The target is Cys-tRNA(Pro)/Cys-tRNA(Cys) deacylase from Sporosarcina.

Target sequence: MAKKNKHIKTNAIRILESEGIPHTLLERDLTEEANAAADGGAEADVYKTLVTTAGTTRNYVFVIPVVCELDLKKAARAAGEKKLEMLPLKQLTDVTGYIRGGCSAIGMKKTLPTFLDISAQTKQSIYASAGKPGFQMKLSPKDYAKVTGAPFVELCK

Starting minibinder: MSYKEKIERGLEKMMRILEKYGLDDVDEETVKKKVIAGYLAYSGESMEDLIFKDVLEEIEEERRR

This is the structural model for those sequences.
């Protein structure tokens, strides 16, 4: 049986398929929360992938609800850094291999330390970028954390 | 405020910035997609200045092609 939307083959999707991780691929034609709502999800179940820098060579990835704002002090503490800043968007593709609007913590061109907001820990499923603008994937946060090596941490303001 | 409402407000702000720079003839749906991409890539509303700066620069760069 062919998967819904199997016509995309991002690094994130290839990894999920190769590891046999259950997921649903959704093509976004609306906003992220509207797309999730059409699938029966809530706005709070939609997560964004934020890339930060501690300097020229150290980057950290934080996955938090789209309705929330990253607390950079909490993020720095989780990463063991004195201070973190948002990575300038012009550097995103060079660092991650993904373009803005399509960044996933799964399948970046090199493994970056990744942290998942504690809010995800109690959810059945979350929605996050599938690694290409206009596409989301739905999967369990336990599997997301396993694939990325991400601990669940308090990250939001 | 819902995420949808935040995006619509951000789009209104971005359209006013584009008008100030004489770039308000860019398709509004294109601008909306760029604004959404910015909110997905930055921490949130407190980073709007960075989001809008990046969107403006991208539109300016595309205009020069």

All structures and binding outcomes here are computed, not measured.

## Positions 9 and 46

The first mutant swaps the binder's arginine 9 to glutamate and serine 46 to histidine. Arg9 has no steady target contact, while Ser46, in a loop, hydrogen-bonds to target Glu69. Predicted binding is stronger, and this mutant becomes the incumbent.

Neither new residue holds a contact. Elsewhere, binder Tyr3 gains target Val67 and binder Lys4 forms a salt bridge with target Glu33, while other contacts lapse. The gain may be indirect and cannot be assigned to either swap.

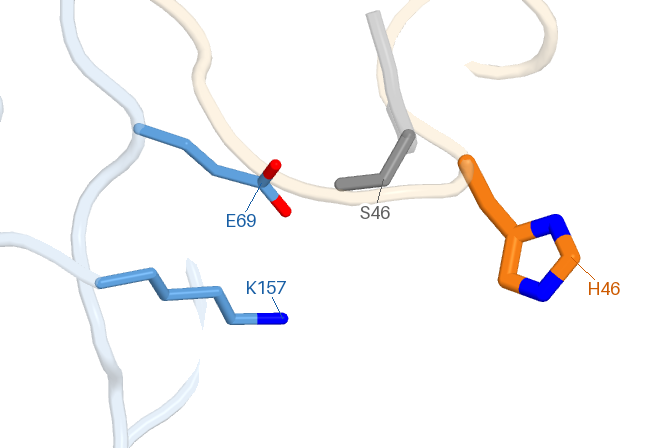
Serine 46 to histidine near target Glu69 and Lys157, with the old side chain gray, the new one orange and target residues blue. Each close-up shows one of several predicted models, with close polar atoms joined by dashes; only those that persist from model to model count as bonds in the text.

## Leucine at 44

Glycine 44 to leucine changes a binder loop residue that only grazes target Glu69. Predicted affinity falls sharply. No reliable pose emerges, perhaps because the loop needs glycine's small size or backbone freedom.

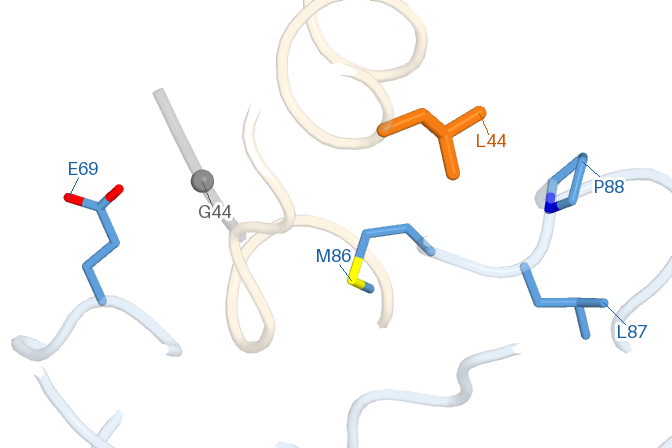
Glycine 44 to leucine, overlaid on the incumbent's pose, with target Glu69, Met86, Leu87 and Pro88.

## Asparagine at 44

Glycine 44 to asparagine puts a polar group beside target Glu69. The modelled interaction gets much weaker, again without a dependable pose. Leucine's hydrophobicity alone therefore seems an unlikely explanation.

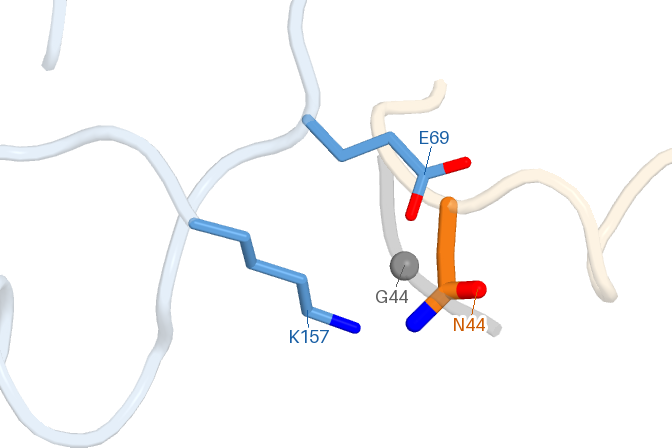
Glycine 44 to asparagine, with target Glu69 and Lys157.

## Positions 41 and 45

This mutant combines alanine 41 to threonine with glutamate 45 to aspartate. Ala41, in the binder's second helix, rests against target Leu89, and the Glu45 backbone hydrogen-bonds to target Glu69. Predicted affinity holds roughly level, and the incumbent stays.

Thr41 meets target Arg100, and Asp45 forms a salt bridge with target Lys157. However, binder Tyr39 and Tyr42 lose their backbone hydrogen bonds to target Lys48, so gains and losses may cancel.

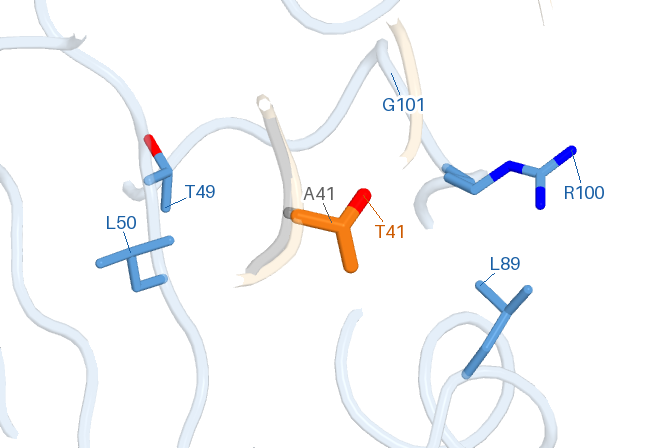
Alanine 41 to threonine, with target Thr49, Leu50, Leu89, Arg100 and Gly101.

## Positions 39 and 44

Tyrosine 39 to phenylalanine accompanies glycine 44 to arginine. Tyr39 bonds through its backbone to target Lys48, and Gly44 skims target Glu69. The pair is predicted to weaken binding greatly, leaving the pose uncertain. Phenylalanine could keep a backbone bond, so losing Gly44 is the likelier cause.

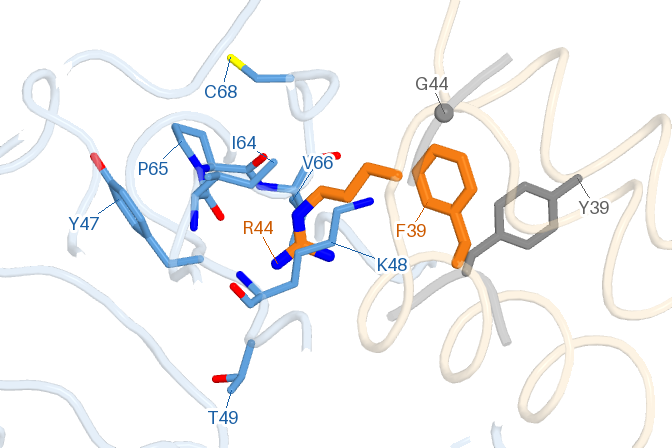
Tyrosine 39 to phenylalanine and glycine 44 to arginine, overlaid on the incumbent's pose, with target Tyr47 to Thr49, Ile64 to Val66 and Cys68.

## Positions 29 and 33

The binder's second helix takes glutamate 29 to valine and lysine 33 to glutamate. Both original residues lie against target Thr31, and Lys33 also meets target Leu30. The mutant performs about the same in silico and is not kept.

Val29 only brushes Thr31, while Glu33 retains both partners. That contact probably depends on the side chain's carbon stem more than its charge.

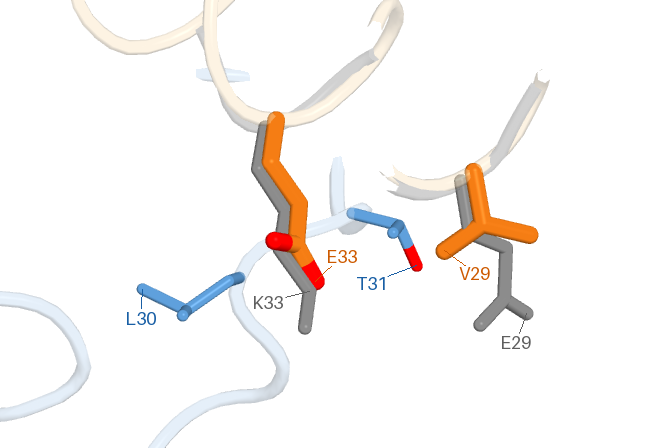
Glutamate 29 to valine and lysine 33 to glutamate, with target Leu30 and Thr31.

## Positions 40 and 44

Leucine 40 to arginine replaces a residue packed against target Ala34, and glycine 44 to aspartate changes the one beside target Glu69. Predicted binding is far weaker, with no trustworthy pose. Losing Gly44 could suffice, so Arg40 cannot be judged separately.

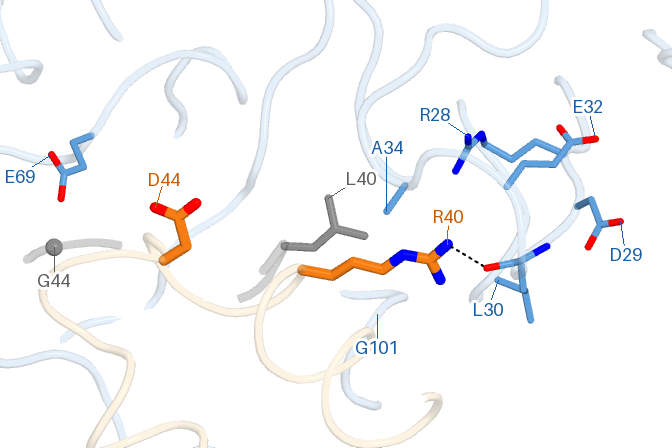
Leucine 40 to arginine and glycine 44 to aspartate, with target Arg28 to Leu30, Glu32, Ala34, Glu69 and Gly101.

## Threonine at 44

Glycine 44 to threonine adds a short, branched side chain near target Glu69. This mutant underperforms badly in silico.

Thr44 packs against target Leu72 and Met86, but binder Tyr39 and Tyr42 lose their bonds to target Lys48. Accommodating a side chain appears to displace the neighboring backbone. Those bonds also vanish in the neutral mutant at 41 and 45, so their loss is not the whole explanation.

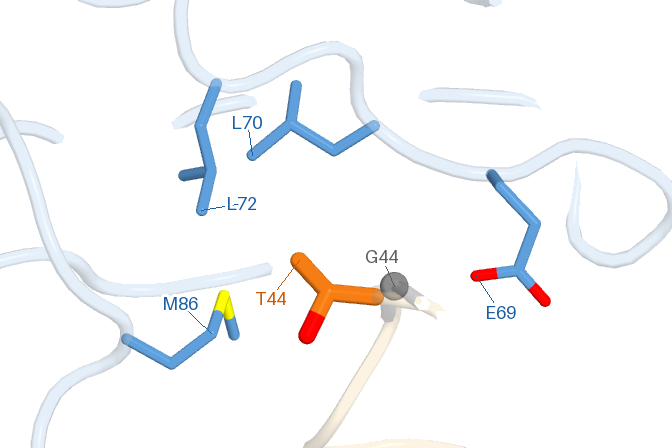
Glycine 44 to threonine, with target Glu69, Leu70, Leu72 and Met86.

## Positions 33 and 42

Lysine 33 to tyrosine comes with tyrosine 42 to glycine. Lys33 contacts target Leu30 and Thr31. Tyr42 packs against target Met86 and Leu89 and hydrogen-bonds to target Lys48 and the Leu89 backbone.

Predicted affinity drops steeply, and the model finds no convincing pose. Removing the ring plausibly costs a hydrophobic anchor, though Tyr33 may contribute.

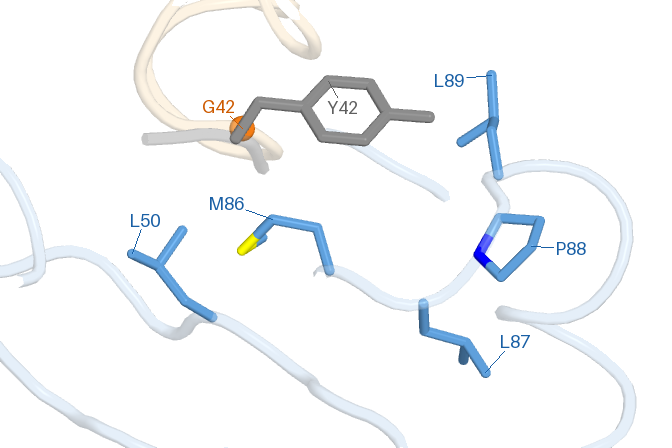
Tyrosine 42 to glycine, with target Leu50 and Met86 to Leu89.

## Threonine at 41

Alanine 41 to threonine now appears alone, at the contact with target Leu89. The modelled interaction is essentially unchanged, and the incumbent remains.

Thr41 lightly touches target Leu50, Met86, Arg100 and Gly101. Binder Ala37 gains target Arg100, but binder Tyr39 loses its bond to Lys48 and Tyr42 its packing against Leu89. The extra bulk seems to redistribute contacts without net benefit.

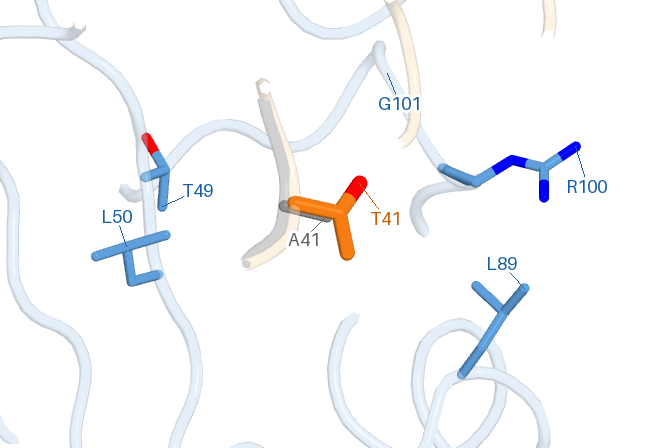
Alanine 41 to threonine, with target Thr49, Leu50, Leu89, Arg100 and Gly101.

## Positions 54 and 58

The binder's third helix receives aspartate 54 to glutamate and glutamate 58 to proline. Asp54 grazes target Leu89 and Arg100, while Glu58 forms a salt bridge with Arg100. The modelled interaction gets far weaker, and no pose is credible. Proline removes the charge and can disrupt a helix, making it the likelier cause, though neither swap is isolated.

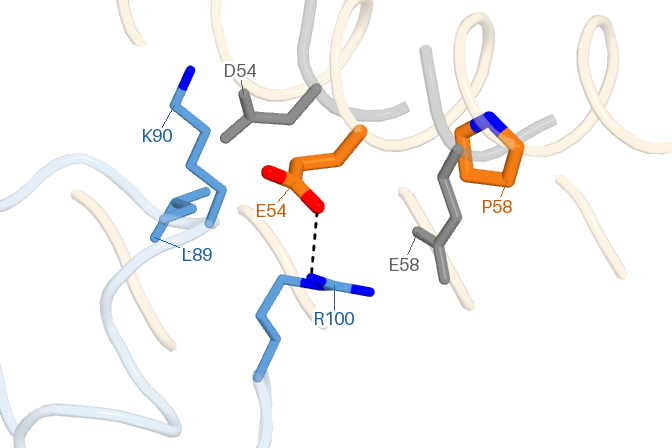
Aspartate 54 to glutamate and glutamate 58 to proline, with target Leu89, Lys90 and Arg100.

## Glutamate at 44

Glycine 44 to glutamate alters the slight contact with target Glu69. The swap is predicted to weaken binding severely and yields no settled pose. Charge repulsion is possible, but the losses with uncharged residues suggest a general need for glycine.

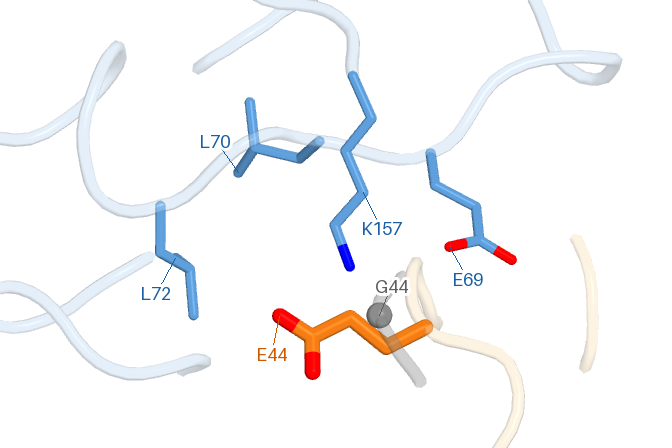
Glycine 44 to glutamate, with target Glu69, Leu70, Leu72 and Lys157.

## Positions 36 and 42

This mutant pairs isoleucine 36 to leucine with tyrosine 42 to alanine. Ile36 sits against target Thr31 and Ala34, and Tyr42 against target Met86 and Leu89. Predicted binding is much weaker, with the pose unresolved. Leucine is a conservative replacement, so suspicion falls mainly on the missing tyrosine.

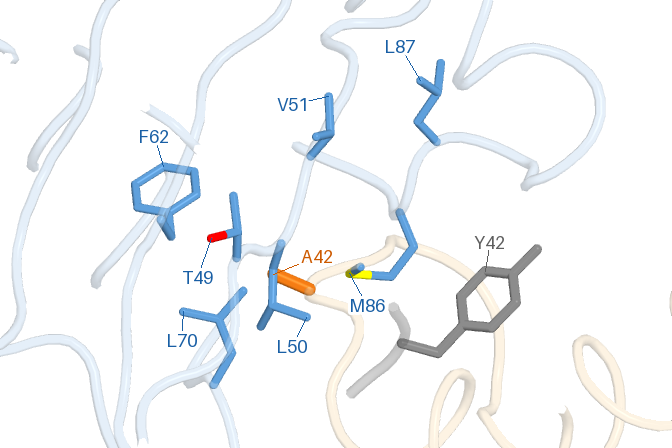
Tyrosine 42 to alanine, overlaid on the incumbent's pose, with target Thr49 to Val51, Phe62, Leu70, Met86 and Leu87.

## Positions 41 and 58

Alanine 41 to serine changes the contact with target Leu89, and glutamate 58 to alanine changes the partner of target Arg100. The mutant underperforms by a wide margin in silico, without a reliable pose. Since threonine is tolerated at 41, the lost salt bridge is the more plausible cause, but serine is not cleared.

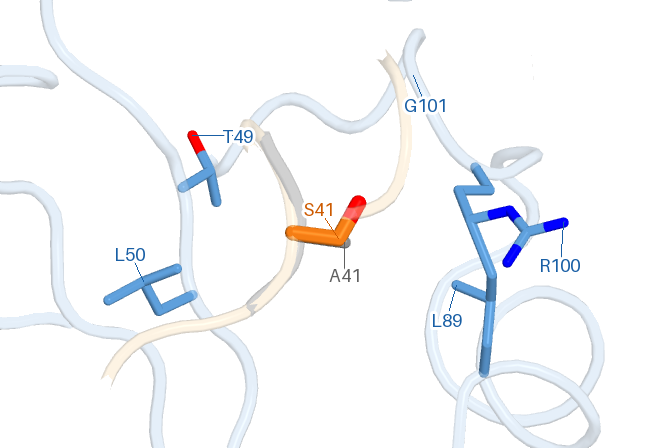
Alanine 41 to serine, with target Thr49, Leu50, Leu89, Arg100 and Gly101.

## Glycine at 41

Alanine 41 to glycine removes the methyl group resting against target Leu89. Predicted affinity rises substantially, and this mutant becomes the incumbent.

Gly41 lightly touches target Thr49, Leu50, Met86 and Leu89. Binder Tyr42 gains target Pro88 and binder Ala37 gains target Arg100, although binder Lys4 loses its salt bridge. Glycine may let the helix end and adjoining loop settle more favorably. Size alone is an incomplete explanation, since the larger threonine matches alanine.

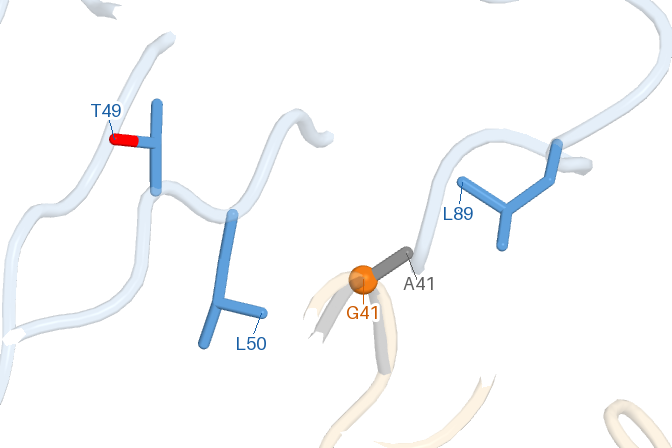
Alanine 41 to glycine, with target Thr49, Leu50 and Leu89.

## Positions 33 and 45

Lysine 33 to tyrosine returns, now with glutamate 45 to valine. Lys33 lies against target Leu30 and Thr31, while Glu45 just reaches target Glu69. The modelled interaction gets markedly weaker.

The pose shifts: Tyr33 retains only Leu30, Val45 has no steady contact, and binder Lys4 and Glu29 lose their packing. The ring may fit poorly, or valine may disturb the loop.

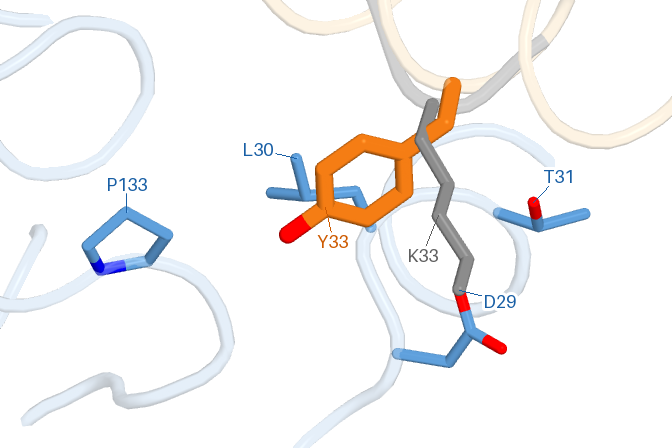
Lysine 33 to tyrosine, with target Asp29, Leu30, Thr31 and Pro133.

## Positions 3 and 58

Tyrosine 3 to arginine joins glutamate 58 to valine. Tyr3, in the binder's first helix, packs against target Asn35, Val66 and Val67, and Glu58 pairs with target Arg100. Predicted binding is far weaker, and no dependable pose remains. Losing either the aromatic packing or the salt bridge could be responsible.

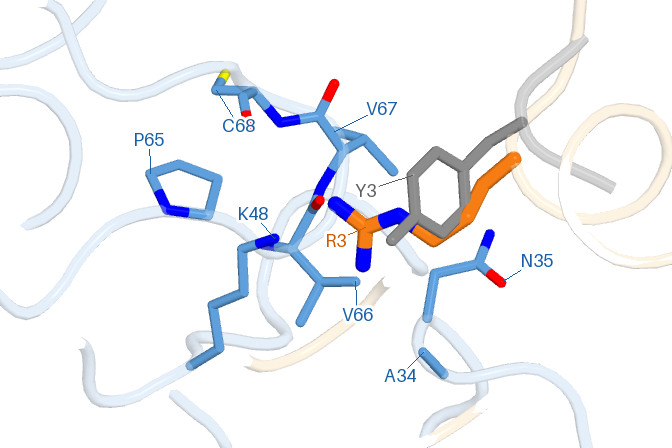
Tyrosine 3 to arginine, overlaid on the incumbent's pose, with target Ala34, Asn35, Lys48 and Pro65 to Cys68.

## What the target favors

The best design carries arginine 9 to glutamate, serine 46 to histidine and alanine 41 to glycine. It far outperforms the start in silico, with a confidently modelled interface.

Final sequence: MSYKEKIEEGLEKMMRILEKYGLDDVDEETVKKKVIAGYLGYSGEHMEDLIFKDVLEEIEEERRR

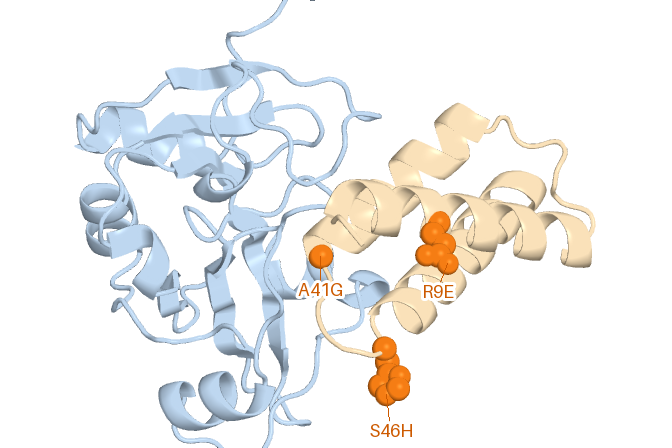
The final complex, with the target pale blue, the binder pale orange and side chains that differ from the start as orange spheres.

The predictions most clearly favor glycine at binder positions 41 and 44. Between them, Tyr42 covers target Met86, Pro88 and Leu89, and Ser43 hydrogen-bonds to the backbone of target Leu70. Binder Tyr39 and Tyr42 hold target Lys48 through their backbones.

Further out, the models favor an aromatic residue at binder position 3 against target Val66 and Val67, aliphatic residues at 36 and 40 against target Ala34, and acidic residues at 54 and 58 facing target Arg100. These preferences, like that for Tyr42, rest on contacts and paired swaps and are less certain. Position 33 accepts either charge on a flexible side chain.

The predictions argue against any tested side chain at 44, a small residue at 42, tyrosine at 33, or loss of the acid at 58, though only the first is shown by single swaps.